The starting design is a 125-residue nanobody modelled against a ribosomal protein S18 acetylase RimI-like enzyme from Georgenia, with all three CDR loops touching the target. Every structure and binding effect described here is computed, and none is measured.

Target sequence: MVVAATEADWQEYRDVRLRALAESPAAFGSTLQRERAFDDAVWRERAGSGRTLLARLRGAPVGLVTTIEEEGRPDERQIVSMWVDPAVRRSGVGRALVLAALRAVRAQGVRRATLFVADGNEAAARFYERLGFTSTGERQPLPSDPGRGEERYAIDV

Starting nanobody: QVQLQESGGGLVQPGGSLRLSCAASGFPFYDYNMGWFRQAPGKEREFVAASIWAADSANYADSVKGRFTISTDNAKNTVYLQMNSLNSGDTAVYYCAALSEHKRNYGSESSYRYWGQGTQVTVSS

Folding the sequences together gives this model.
Amino acid sequence: MVVAATEADWQEYRDVRLRALAESPAAFGSTLQRERAFDDAVWRERAGSGRTLLARLRGAPVGLVTTIEEEGRPDERQIVSMWVDPAVRRSGVGRALVLAALRAVRAQGVRRATLFVADGNEAAARFYERLGFTSTGERQPLPSDPGRGEERYAIDV
Amino acid sequence: QVQLQESGGGLVQPGGSLRLSCAASGFPFYDYNMGWFRQAPGKEREFVAASIWAADSANYADSVKGRFTISTDNAKNTVYLQMNSLNSGDTAVYYCAALSEHKRNYGSESSYRYWGQGTQVTVSS
């Protein structure tokens, strides 16, 4: 089940976010060590921002995804912070999260969504391609390692 | 309402030190990399320093490397610029700015979403 996070969900959000940072640190614009130090008020504000969807399985949070506006790109939204617990990665949770994010983007009157896929992550590239994303050829350094790259993929919604 | 409010500017002798502060409100401070820019009279605004949260590090303009240090206090929603070994070339209005989430162009002022009003630093013998 995929739901929009609210402030009341802050502990679940915190727990899944910290698990994601611990498991897949290279994919995030922050670190586990930094965010573990955030107080409860920060987590409440983040959970209540309206930008994050949570996936639950049997009442437990197993994934998240966030959509953001990108400065200079008002006609698109970027999908970021996409993570699914490894234990449930082949169960359709990732597809459910992305489809829910695309519905949220379209509900905002926006017709294009993008995301970045790290170089060498062929599994993620195939996953997004099966959902209809295509490579744009636009590249940038990976957030955690400027010696590595990532590539923008896009979909019309 | 978003606000970035710089403070700590002033007059300092060559070789001296100064610490600038920038108090942030109205946005999720912890999700943004923070930067410092400066503008000397008659010159274009130039990059000074920015945080890189993904790497727990910072990026600096060549002219200030080893002399300036950016840091933050998340409990106070405040970013700092410690400026040591100041010289006359450091005289400028210093601006605090918040880099849009997931932007990588730390030196490009067009990538910064929110800006402060500026604080004057004058290095004078």

Numbering runs sequentially along each chain and follows no antibody scheme. In CDR1, Y30 lies against target F38, V42, E45 and R46, while D31 forms salt bridges with target R46 and R51. In CDR2, W53 rests on target R34, and A54 makes a backbone hydrogen bond with target G29. In CDR3, E101 pairs with target R51, H102 sits on target I68 and V80, R104 pairs with target E150, and R113 touches target E71. All mutations are in the binder, and each mutant is built from and compared with the running best.

Is predicted binding to the target worse or better with W53V and D56G?

Result: Worse. The small valine at CDR2 position 53 still touches target R34 and adds S30, but it may cover the arginine less well than tryptophan's broad ring. Position 56 has no lasting contact in either form. Binder E101 also trades target R51 and I68 for R17 and G29. Neither mutation can be blamed alone, and the starting design stays.

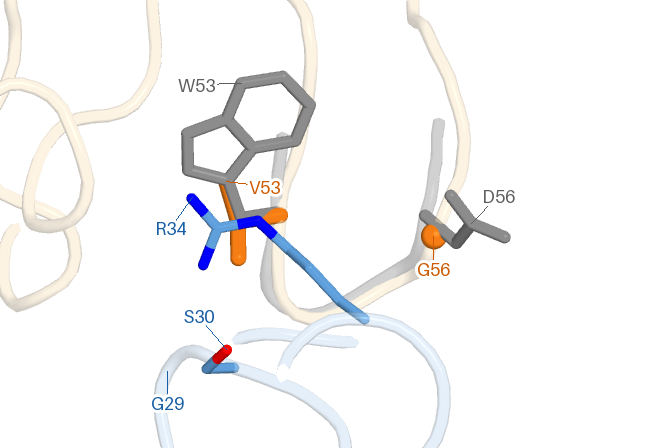
W53V and D56G, with target G29, S30 and R34; old side chains are gray, new ones orange and target residues blue. Dashes in these pictures mark polar contacts in a single prediction; the text follows the consensus of the predictions, so the two can differ.

How would you characterise the impact of S100T and H102E on the modelled bound state?

Result: It is greatly destabilised. In the starting CDR3, S100 only grazes target E71, while H102 lies on target I68 and V80. The mutant cannot be placed reliably. A carboxylate plausibly suits that hydrophobic patch poorly, though the threonine may contribute too.

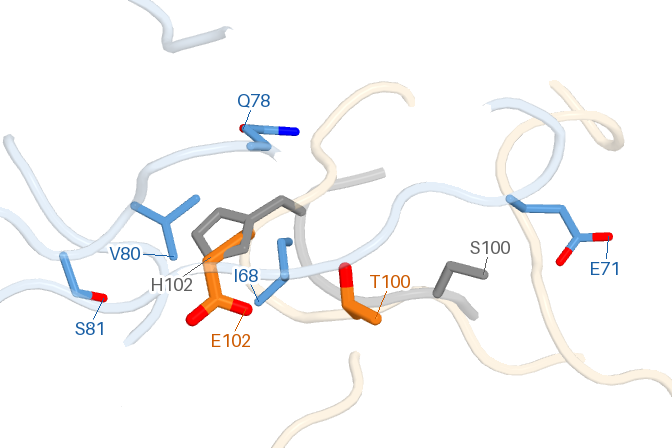
H102E and S100T, with target I68, E71 and V80.

Does R104E render the binder less effective at binding the target, as predicted?

Result: No; about equally effective, and it is not adopted. Reversing this CDR3 charge removes the salt bridge to target E150. The glutamate keeps target P141 and touches P146 in place of P143, while binder E101 switches from target R51 to R17. The E150 pairing therefore seems dispensable, or else the rearrangement compensates for it.

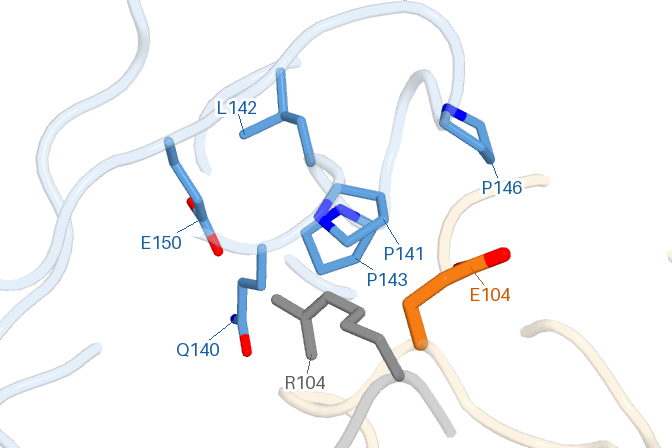
R104E, with target P141, P143, P146 and E150.

Is binding expected to be worse or better with H102L?

Result: Far worse. Leucine might seem a natural partner for target I68 and V80, where the histidine rests, yet no dependable bound arrangement emerges. This single mutation shows that a hydrophobic side chain is not enough here. Histidine's flat shape or polar nitrogens may matter.

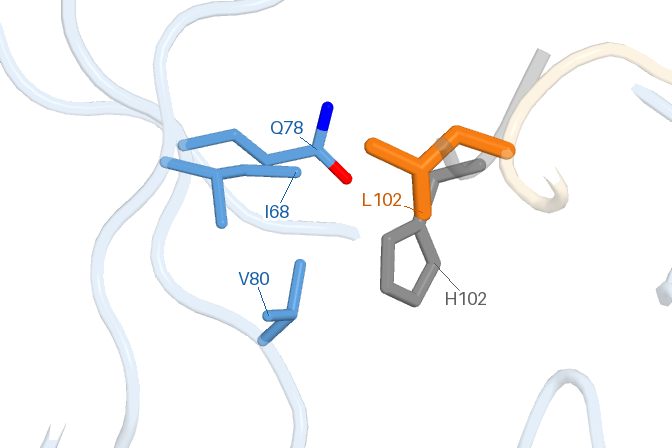
H102L, with target I68, Q78 and V80.

What impact do W53E, E101Q and S108D have on the computed bound state?

Result: It is stabilised, and this mutant becomes the running best. Binder E53 keeps the packing against target R34 and adds a salt bridge, a sensible match for an arginine. In CDR3, the neutral Q101 gives up target R51 and I68 to rest on G29, while D108, like the serine before it, makes no regular contact. Binder K103 gains packing on target E70. The new charge pair is a plausible contributor, but no mutant tests it separately.

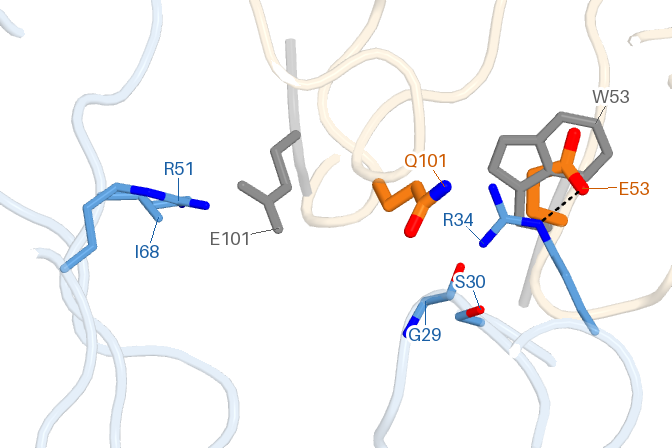
W53E and E101Q, with target G29, R34, R51 and I68.

Are K103R and R104Y predicted to make the binder less effective?

Result: No, more effective, and both are carried forward. In CDR3, K103 pairs with target E70; R103 keeps that bridge, adds one to target E138, lies against F116 and hydrogen-bonds to Q140. Its broad guanidinium can serve several partners, which may offset the nearby positive charges of target R73 and R152. Binder Y104 loses the links to target E150 and P141, but stays against Q140 and P143 and bonds to Q140 through its backbone. The credit belongs to the pair.

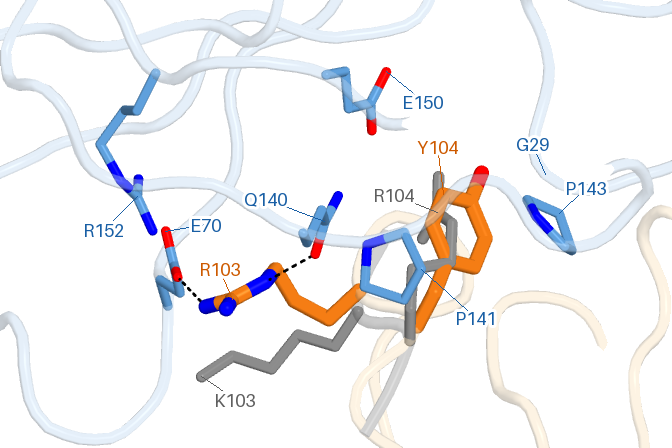
R104Y and K103R, with target E70, Q140, P143 and E150.

Is modelled binding worse or better with D31V, A54N and S110E?

Result: Far worse. The mutant has no trustworthy placement, so only the old contacts offer clues. Valine cannot reproduce the CDR1 salt bridge from D31 to target R46, and asparagine may crowd the spot where the small A54 meets target G29 and P143. In CDR3, S110 brushes target E71, which could repel a glutamate.

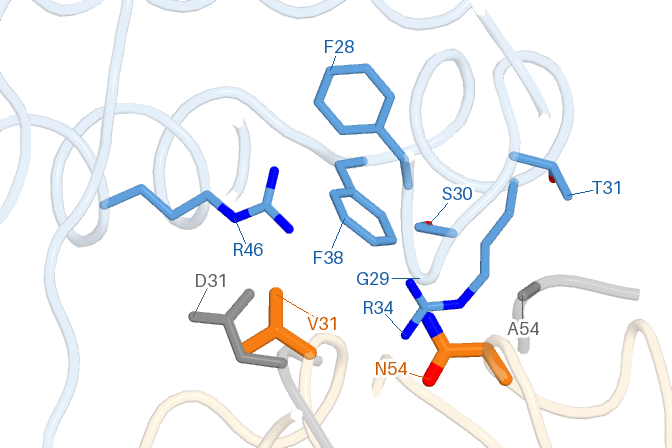
A54N and D31V laid onto the earlier design's pose, with target G29, R34 and R46.

How would you characterise the predicted impact of Y112K on the bound state?

Result: It is greatly destabilised. This CDR3 tyrosine only skims target E71, and lysine would seem to suit that acid, yet the mutant finds no convincing position. The contacts do not explain the loss; perhaps the ring supports the loop's own shape.

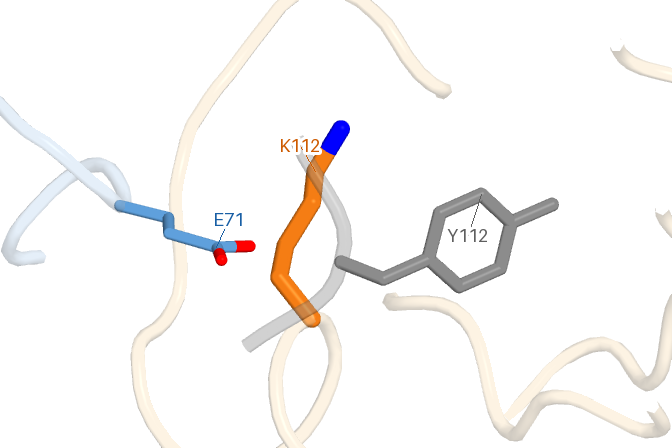
Y112K, with target E71.

Do Y104N, Y112L and R113D render the binder less effective in the prediction?

Result: Yes, far less effective. These CDR3 mutations leave the binding geometry unresolved. Y104N removes the ring lying on target Q140 and P143, and Y112L removes the tyrosine near target E71. R113D replaces a salt bridge to target E69 with likely repulsion from E69 and E71. Their effects cannot be separated.

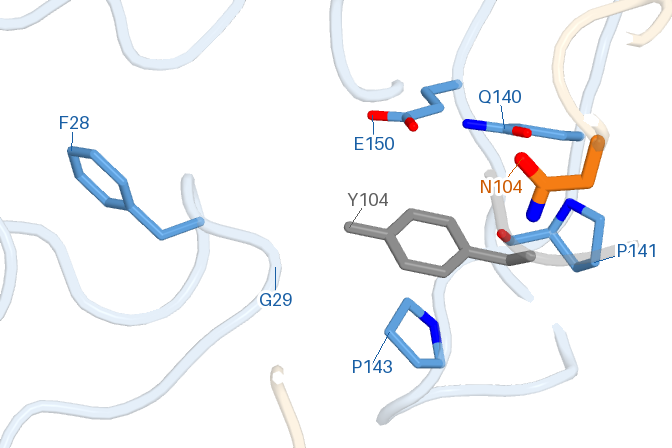
Y104N laid onto the earlier design's pose, with target Q140, P141 and P143.

Is computed binding worse or better with Y30H, S111P and R113L?

Result: Far worse. No reliable complex emerges. Binder Y30 spreads across target F38, V42, E45 and R46 and hydrogen-bonds to E45, a span that the shorter histidine may not manage. In CDR3, proline could distort the backbone at 111, which scarcely meets target E71, and leucine at 113 cannot bridge to target E69.

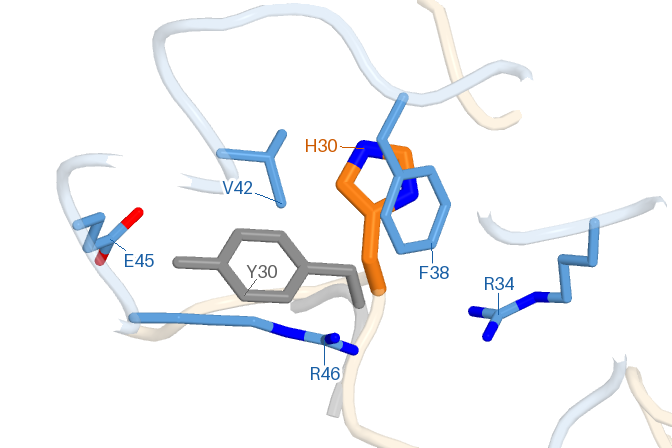
Y30H, with target F38, V42, E45 and R46.

What do D31N, R103I and Y112R do to the modelled bound state?

Result: They greatly destabilise it. The new contacts are too uncertain to read, but D31N removes the charge that pairs with target R46, and R103I removes the one shared by target E70 and E138. Y112R again replaces the tyrosine beside target E71, which, judging by Y112K, might be damaging enough alone.

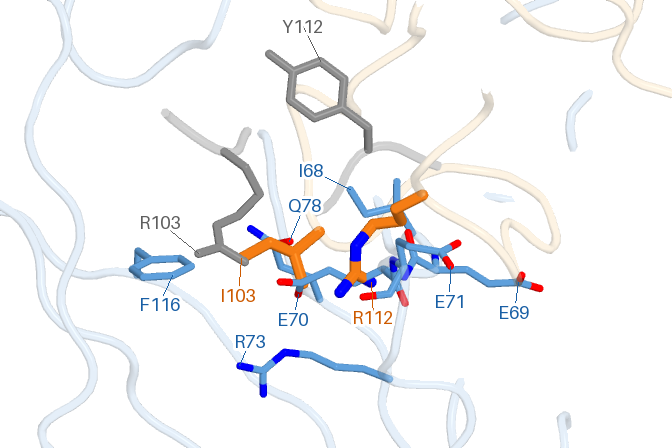
R103I and Y112R laid onto the earlier design's pose, with target E70, E71 and F116.

Are D31M, Y106L and R113Y expected to make the binder less effective?

Result: Yes, far less effective. Binder M31 loses the bridge to target R46 and hardly reaches R51. In CDR3, L106 loses a faint touch on target P143, and Y113 lies on target E71 and G72 without the E69 bridge. Binder Y32 and Y114 gain contact with target E71, and binder N105 with target Q140, but binder A54 and Q101 let go of target G29. The gains apparently cannot replace the lost charge pairs and backbone bond.

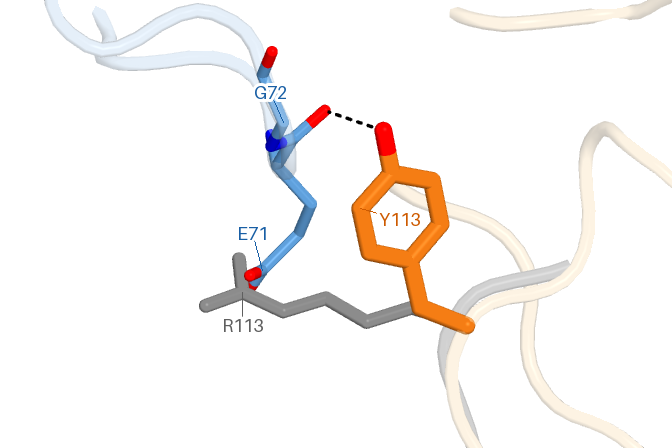
R113Y, with target E71 and G72 and the old binder laid onto the new pose.

Is predicted binding worse or better with S57T?

Result: Neither; essentially unchanged, so the running best keeps its serine. This CDR2 position makes no persistent target contact before or after, which fits the indifference to an extra methyl group.

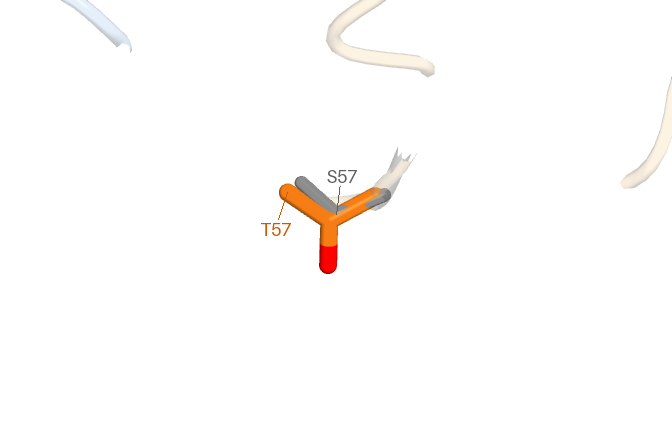
S57T, with no target residue close enough to draw.

How would you characterise the computed impact of P28K, H102F and Y104R on the bound state?

Result: It is greatly destabilised. In CDR1, K28 gains a contact with target E45, and in CDR3, R104 recovers the bridge to target E150. Binder F102 still covers target I68 and V80. However, positions 102 and 104 lose their backbone hydrogen bonds to target Q140, binder A54 loses its bond to target G29, and binder R103 parts from target E138. Added side-chain contacts seem a poor exchange for that network, though no single mutation can be held responsible.

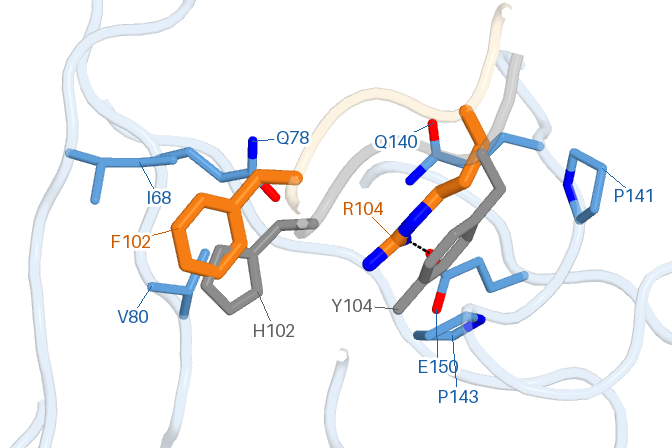
Y104R and H102F, with target I68, V80, Q140 and E150.

Is L99F predicted to render the binder less effective?

Result: No, more effective, and it is kept. Neither leucine nor phenylalanine at this CDR3 position holds a target contact. Elsewhere, binder A54 gains packing on target S144 and binder R103 on target Q140, while binder Y104 shifts its packing from target Q140 to P141. The benefit is presumably indirect, perhaps from the ring bracing the loop.

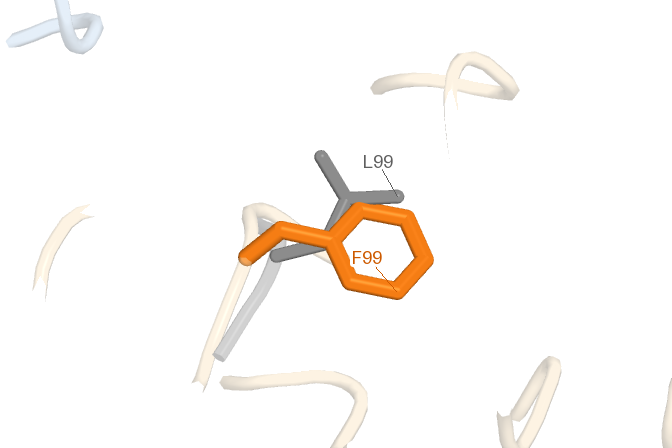
L99F, with no target residue close enough to draw.

The overall best carries W53E, L99F, E101Q, K103R, R104Y and S108D. It is predicted to bind far better than the starting design, with a confidently modelled interface.

Final nanobody: QVQLQESGGGLVQPGGSLRLSCAASGFPFYDYNMGWFRQAPGKEREFVAASIEAADSANYADSVKGRFTISTDNAKNTVYLQMNSLNSGDTAVYYCAAFSQHRYNYGDESSYRYWGQGTQVTVSS

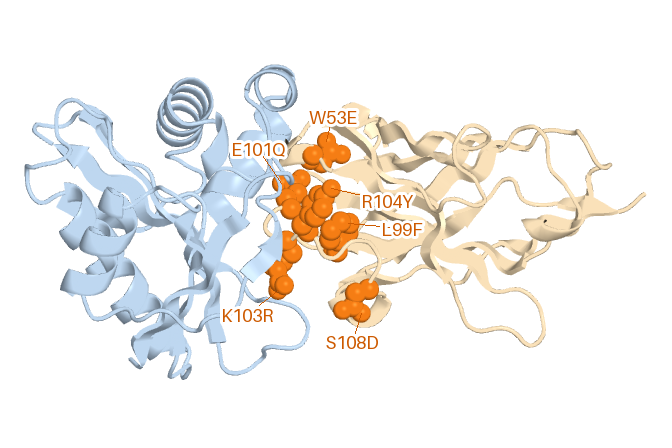
The whole final complex, with the target pale blue, the binder pale orange and side chains that differ from the start as orange spheres.

Against this target, the predictions favor matching charge patch by patch: acids at binder 31 and 53, facing target R46, R51 and R34, and arginines at binder 103 and 113, facing target E70, E138 and E69. They also favor tyrosine at binder 30 across target F38, V42 and E45, a small alanine at 54 against target G29, histidine at 102 on target I68 and V80, and tyrosine at 104 along the target's prolines. Backbone bonds to target G29 and Q140 appear worth preserving, as do the binder's aromatic F99 and Y112, despite little or no direct contact.

The clearest things to avoid are leucine at binder 102 and lysine at 112, each heavily penalised alone. Removing the charge at binder 31, 103 or 113 also looks unfavorable, although that advice, like the preferences at 30, 53, 54 and 104, rests on mutations made together.